The target is a VRR-NUC domain-containing protein.

Target sequence: MRVLESVIENNLTRRVEDLGGLTYKLAPTGRINKPDRLVMLPNGKLFFVECKRPGEKPRPGQIREHERLRRLGYRVVVLDSHDVSFLYE

Starting binder sequence: SPEEEAARLLKTVALDLIDELSKKASPRLAREFRRLRKRVSKSDDADELVAALHEIHELYKEMRAEAAAQ

The predicted pose of the binder on its target:
Amino acid sequence: MRVLESVIENNLTRRVEDLGGLTYKLAPTGRINKPDRLVMLPNGKLFFVECKRPGEKPRPGQIREHERLRRLGYRVVVLDSHDVSFLYE
Amino acid sequence: SPEEEAARLLKTVALDLIDELSKKASPRLAREFRRLRKRVSKSDDADELVAALHEIHELYKEMRAEAAAQ
């Protein structure tokens, strides 16, 4: 049985909201490979999250954008499972 | 520059978030979002824009608290 990307996204949203946080789907903008979502937690942490189907990897353009964001000091998580343990780190 | 790229991304995200959340906000919180939107629109500074994202989160928490009290 395949796990849809939306199932991963919905689980993330629910788990973040249970923590009192906010998820926001970033609007697609043509040529930008920005991550799917911004996640904000009550303790002032924020993450960019790229949701994928299990086993699916980011595209090369997405990898390049993720690296750029990480060099600027932002956290970028590729999430392809129901494991949201990164929210607690 | 990387700083300018970061500021552009952060501003876009902040403005979109403000616009989405303010639609659901009470009149009081909508005024707070409008005030914040003006500040975000004028900023080209990544640090100010990160601070704005944290303020958006605080207003979101107030929205959740207001909704829970009703």

All structures and binding outcomes here are computed, not measured.

## Mutant 1: H57L

The binder receives the substitution H57L, in helix 3, and the predicted outcome for binding is a large improvement. His57 lies against target Gly21, Leu22 and Met40. Leucine keeps these neighbors and also reaches target Leu41 and Pro42. This patch is mostly nonpolar, so an aliphatic side chain probably suits it better than a polar imidazole ring. The mutant becomes the parent sequence, the design on which further substitutions are made and judged.

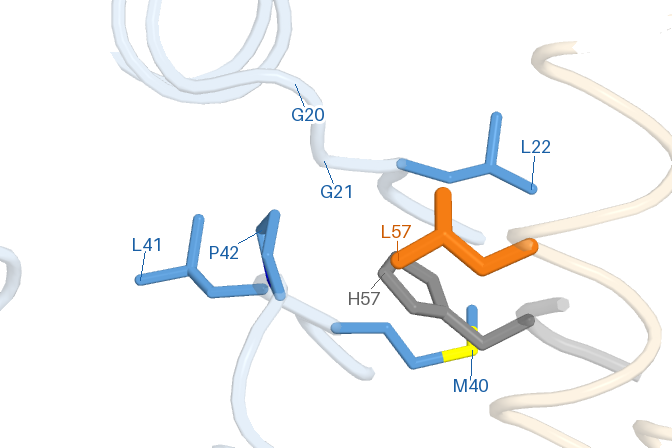
H57L beside target Leu22, Met40 and Pro42, with the old side chain gray, the new one orange and target residues blue. Throughout, dashed lines are the polar contacts of just the one model drawn; a bond that most other predictions lack is treated as absent in the text.

## Mutant 2: A6I

Within binder helix 1, A6I greatly increases predicted affinity. Ala6 only grazes target Leu72 and Tyr74, whereas isoleucine rests against the Tyr74 ring. The extra carbons likely bury hydrophobic surface that a methyl group cannot cover. Ile6 is carried forward.

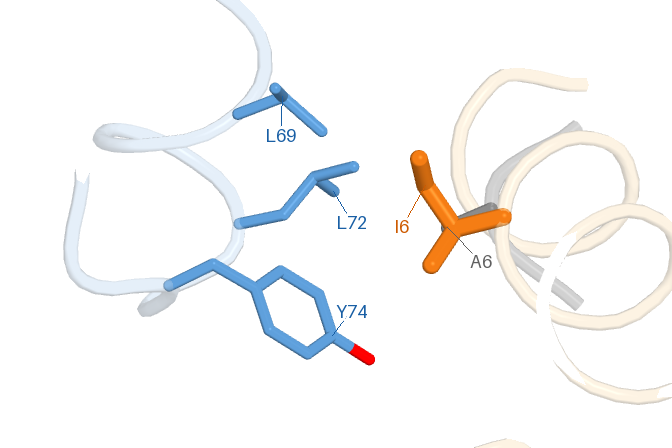
A6I with target Leu69, Leu72 and Tyr74.

## Mutant 3: L17R

The computed outcome of L17R for target engagement is a large loss. Leu17, in binder helix 1, contacts target Tyr24 and Met40. Arginine retains Tyr24 and hydrogen-bonds to the backbone of target Thr23, but gives up Met40. The new bond apparently cannot repay the lost packing and the cost of bringing a charge to a nonpolar site. Leu17 stays.

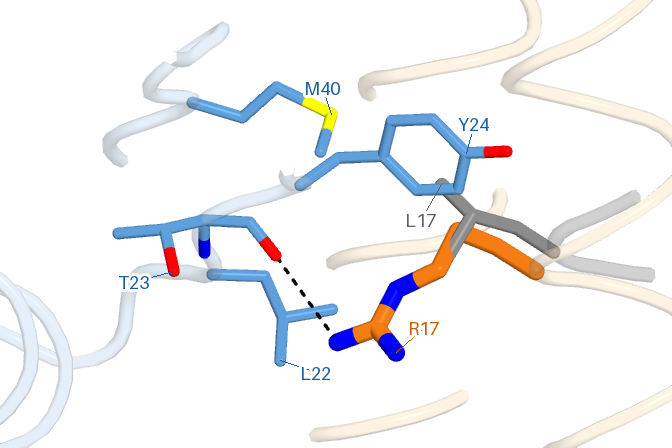
L17R with target Thr23, Tyr24 and Met40.

## Mutant 4: R8A

Following R8A, the mutant is expected to bind about as well as the parent sequence. Neither side chain at this helix 1 position makes lasting contact with the target, which may explain why the charge is dispensable. The substitution is not kept.

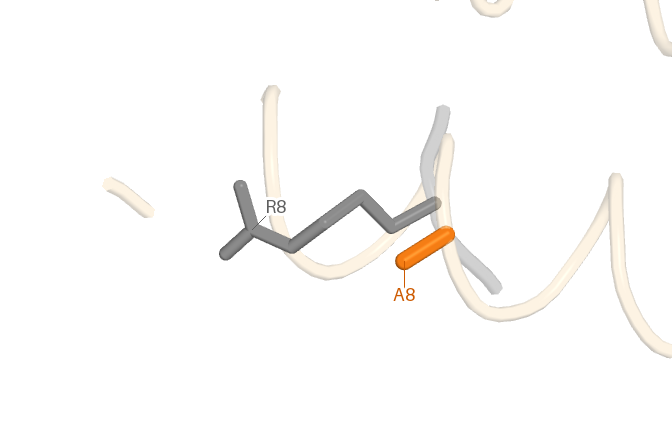
R8A, with no target residue near enough to show.

## Mutant 5: E5S+L53A+L57F

E5S+L53A+L57F is predicted to be a major regression from the parent sequence. Beforehand, binder Glu5 forms salt bridges with target Arg31 and Arg68, binder Leu53 meets target Met40, and binder Leu57 covers the adjoining patch. The mutant cannot be placed reliably on the target, so its contacts are unknown. Lost charge pairing, a cavity beside alanine and crowding by phenylalanine are all plausible causes. None of the substitutions is retained.

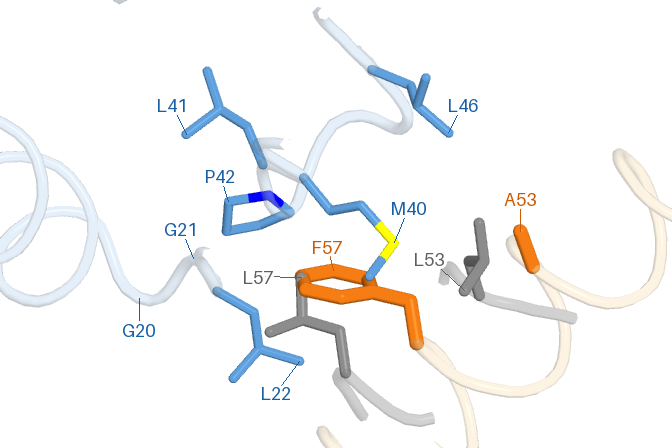
L57F and L53A with target Leu22, Met40, Pro42 and Leu46.

## Mutant 6: I6M+L10I+L53F

The binder receives I6M+L10I+L53F, and predicted binding declines steeply. Binder position 6 trades target Tyr74 for Leu69 and Leu72, position 10 remains in marginal contact, and binder Phe53 adds target Leu38 and Leu46 to Met40.

Elsewhere, binder Leu9 and Val50 separate from target Phe48 and Leu46 respectively, and binder His54 loses its hydrogen bond to the target Lys45 backbone. The new side chains may shift how the helices sit, though none can be blamed individually. The parent sequence stands.

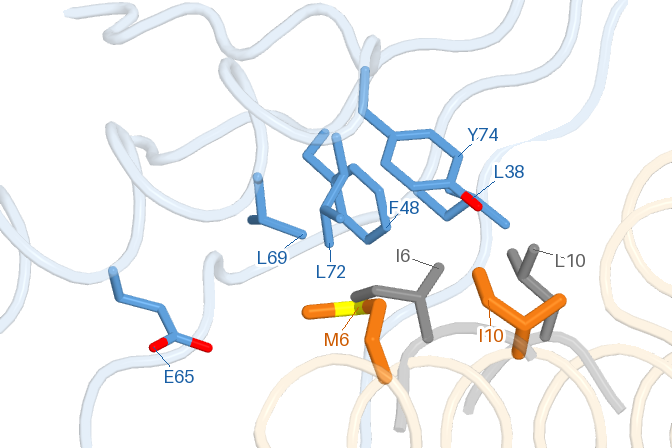
I6M and L10I with target Phe48, Leu69, Leu72 and Tyr74.

## Mutant 7: E3Y+I6F+L57Y

Within the binder, E3Y+I6F+L57Y sharply decreases modelled affinity. Binder Tyr3 has less contact with target Leu72 than Glu3 does, but binder Phe6 spreads beyond target Tyr74 to Phe48, Leu69 and Leu72. Binder Tyr57 keeps leucine's partners and adds a hydrogen bond to the target Gly20 backbone.

Meanwhile, binder Leu9 and Leu17 lose target Phe48 and Met40 respectively. Binder Val50 moves from target Leu46 to Tyr74, leaving Leu46 to binder Leu53. Bulky rings may thus gain local contacts at the expense of the overall fit. The mutant is set aside.

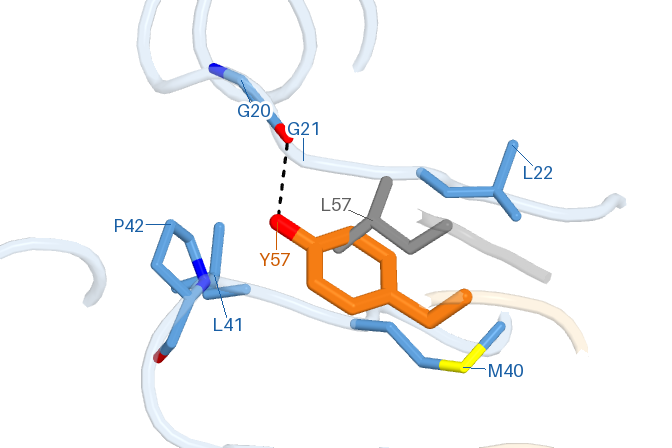
L57Y with target Gly20, Leu22, Met40 and Pro42.

## Mutant 8: Y60I

For target engagement, the predicted outcome of Y60I is essentially no change. Tyr60, in binder helix 3, leans on target Leu22, which isoleucine scarcely reaches. Binder Leu17 and Leu57 also lose target Met40 and Leu22 respectively. The contacts do not explain why these losses are tolerated. Tyr60 remains.

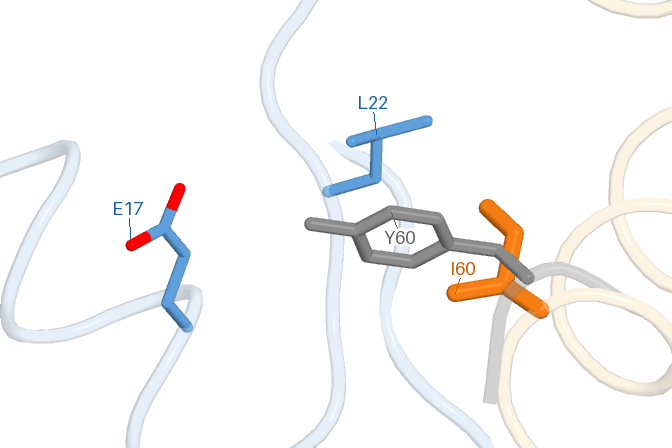
Y60I with target Glu17 and Leu22.

## Mutant 9: L10I

Following L10I alone, binding is expected to roughly match that of the parent sequence. Binder Leu10 brushes target Leu38 and Tyr74, while isoleucine settles more firmly on Tyr74, without evident benefit. This suggests that the decline of mutant 6 involves I6M, L53F or the combination, rather than L10I by itself. Leu10 stays.

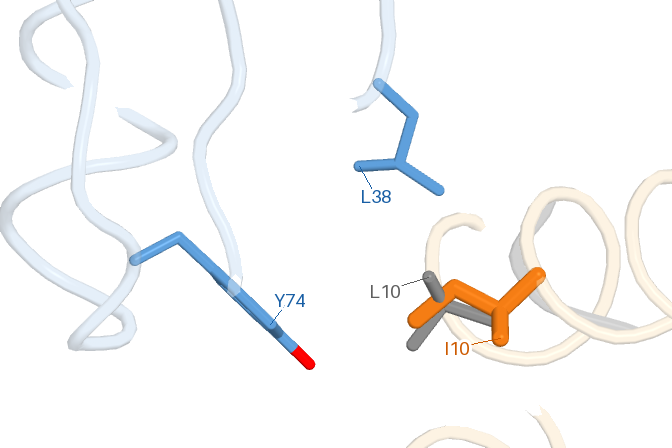
L10I with target Leu38 and Tyr74.

## Mutant 10: D16H

D16H, in helix 1, is computed to be about level with the parent sequence. Aspartate and histidine both lie against target Tyr24 and hydrogen-bond to it, so either polar group seems able to serve. Binder Leu9 loses target Phe48 here too, suggesting that this loss alone does not account for the earlier declines. Asp16 is kept.

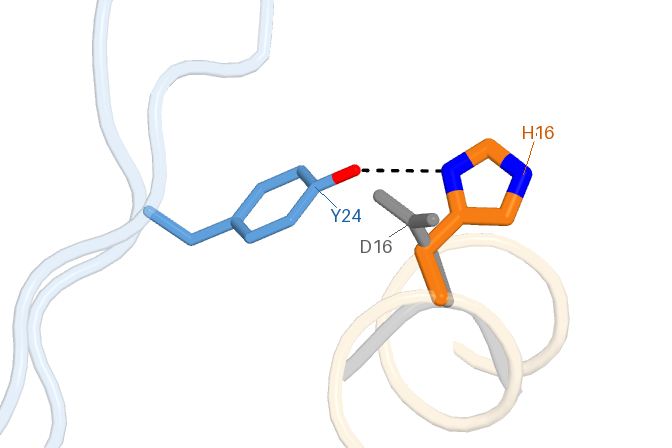
D16H with target Tyr24.

## Mutant 11: E20R+L57V+K61R

The binder receives E20R+L57V+K61R, and the predicted outcome is an improvement. Binder Val57 covers less than leucine does, keeping only target Met40 and Pro42. One helical turn away, binder Arg61 lies against target Gly20 and Pro42, which lysine merely skims. Binder position 20 goes from no stable contact to a glancing one with target Tyr24, and binder His54 shifts its hydrogen bond from the backbone of target Lys45 to that of Gly44.

The compact valine and long arginine may complement each other around Pro42, but the separate contributions are unknown. All three substitutions enter the parent sequence.

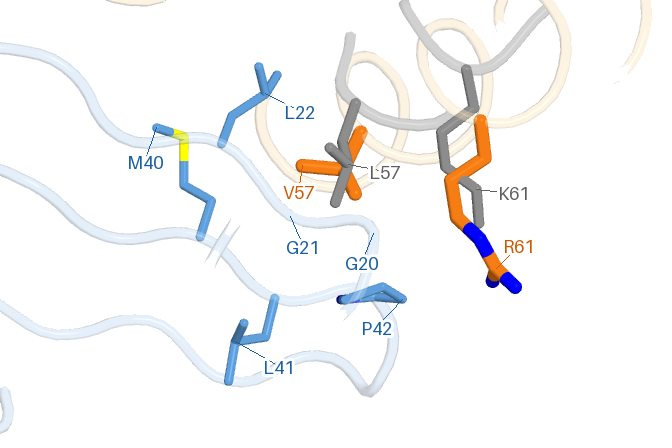
L57V and K61R with target Gly20, Met40 and Pro42.

## Mutant 12: R64K

Within binder helix 3, R64K leaves predicted affinity about the same. Arg64 hydrogen-bonds to the backbone of target Glu17. Lysine hardly reaches that residue, although binder Tyr60 now rests against it. The bond may be worth little, or the new packing may offset its loss. Arg64 stays.

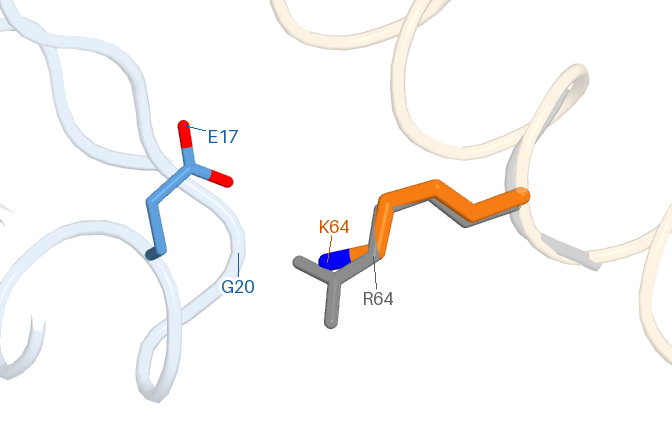
R64K with target Glu17 and Gly20.

## Mutant 13: R34S+V57H+E58D

The modelled outcome of R34S+V57H+E58D for target engagement is a loss. Binder position 34, in helix 2, has no persistent target contact either way, and the shorter Asp58 gives up a faint contact with target Pro42. Binder His57 keeps valine's partners, adds target Gly21 and Leu41, and hydrogen-bonds to the target Gly20 backbone.

However, binder Leu9, Leu17 and Val50 part from target Phe48, Met40 and Leu46 respectively. A poorer fit for histidine would agree with mutant 1, although it is not isolated here. The parent sequence is unchanged.

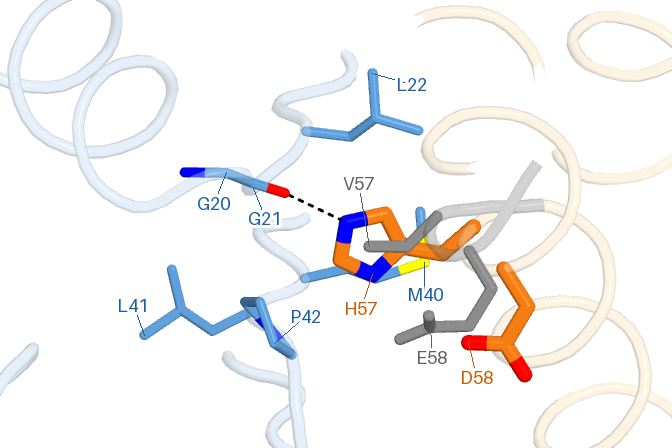
V57H and E58D with target Gly20, Met40 and Pro42.

## Mutant 14: L9I+V13R+L17F

Following L9I+V13R+L17F, the target is expected to be bound far more weakly than by the parent sequence. The original residues form a nonpolar stripe along binder helix 1: Leu9 meets target Leu26 and Phe48, Val13 meets target Tyr24, and Leu17 meets target Tyr24 and Met40. No trustworthy bound arrangement emerges for the mutant. A charge in the middle of the stripe and altered shapes on either side could each contribute. The mutant is dropped.

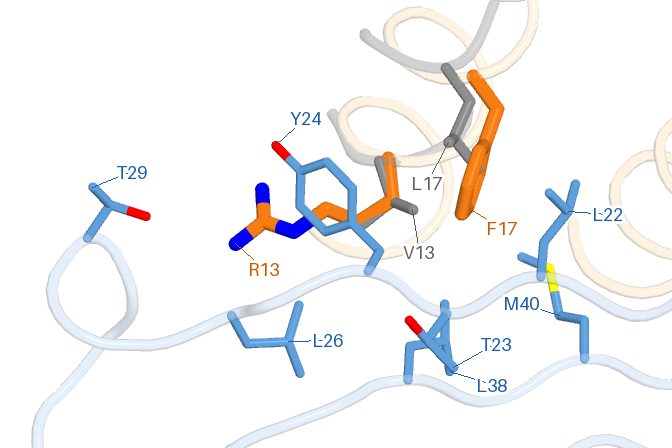
V13R and L17F with target Tyr24, Leu26 and Met40.

## Mutant 15: L17D+L21F+Y60E

L17D+L21F+Y60E is a large predicted regression from the parent sequence. Binder Asp17 only grazes target Leu22, Tyr24 and Met40, where leucine sits firmly on the latter two. Binder Phe21 increases contact with target Leu22. Binder Glu60 keeps Leu22 but loses tyrosine's hydrogen bond to target Glu17, whose like charge may repel it. Binder His54 and Arg64 also lose their bonds to the target backbone.

Together with L17R, this suggests that binder position 17 tolerates neither charge, though the other substitutions may share responsibility. None is carried forward.

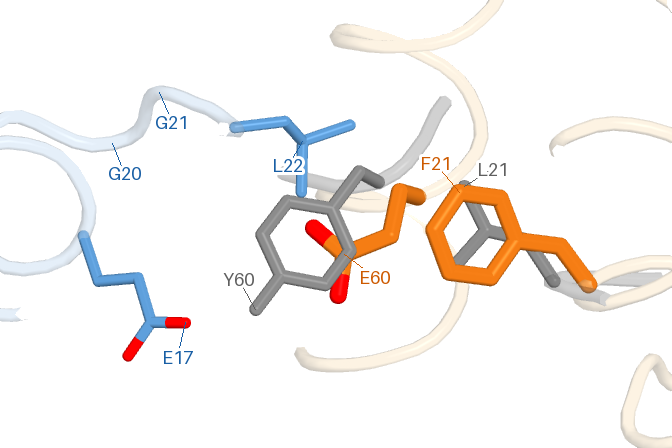
Y60E and L21F with target Glu17 and Leu22.

## Mutant 16: D19R+H54N+Y60N

The binder receives D19R+H54N+Y60N, and predicted binding is essentially unchanged. Binder position 19 has no regular target partner before or after. Binder Asn54 preserves histidine's hydrogen bond to the target Gly44 backbone and adds one to that of target Asn43. Binder Asn60 still touches target Leu22 but no longer bonds to target Glu17. These effects may be small or may cancel. The parent sequence is retained.

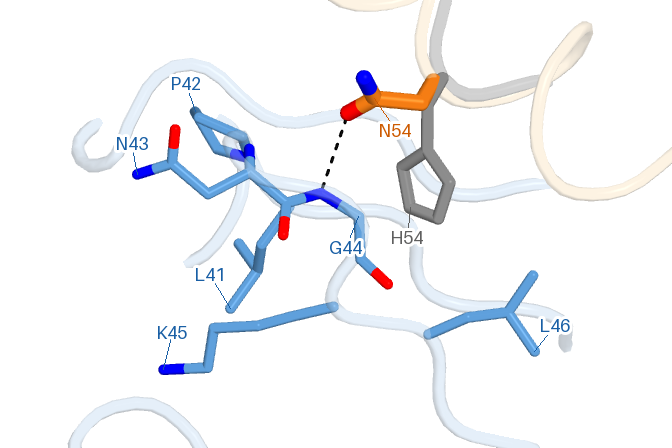
H54N with target Asn43, Gly44 and Lys45.

## What the predictions favor

The best design is mutant 11, which carries A6I+E20R+H57V+K61R relative to the start and is predicted to bind far better than the starting binder.

Final sequence: SPEEEIARLLKTVALDLIDRLSKKASPRLAREFRRLRKRVSKSDDADELVAALHEIVELYREMRAEAAAQ

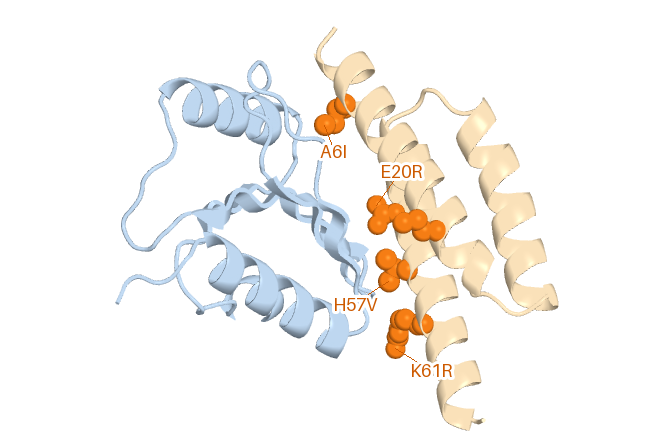
The final complex, with the target pale blue, the binder pale orange and side chains that differ from the start as orange spheres.

The predictions favor an aliphatic face on binder helices 1 and 3. The clearest gains come from isoleucine at position 6, against target Tyr74, and leucine at position 57, against target Met40 and Pro42. Valine also serves at 57 alongside binder Arg20 and Arg61. Binder position 17 is best kept as leucine, over target Tyr24 and Met40. Binder Leu9, Val13, Val50 and Leu53 complete the nonpolar face, although none is tested alone.

Around this face, binder Glu5 pairs with a basic target residue, Lys34 in the final model. Binder positions 16 and 54 accept alternative polar side chains that keep their hydrogen bonds to target Tyr24 and the Gly44 backbone. Binder positions 8, 10, 60 and 64 tolerate the single substitutions tried, without predicted gain.

The predictions argue against putting charge into the nonpolar stripe, especially at binder position 17. Less certainly, because the evidence comes from combined substitutions, they disfavor large aromatic rings at binder positions 6, 17, 53 and 57. They generally favor preserving the fit of both helices over adding a hydrogen bond or local contact that disturbs it.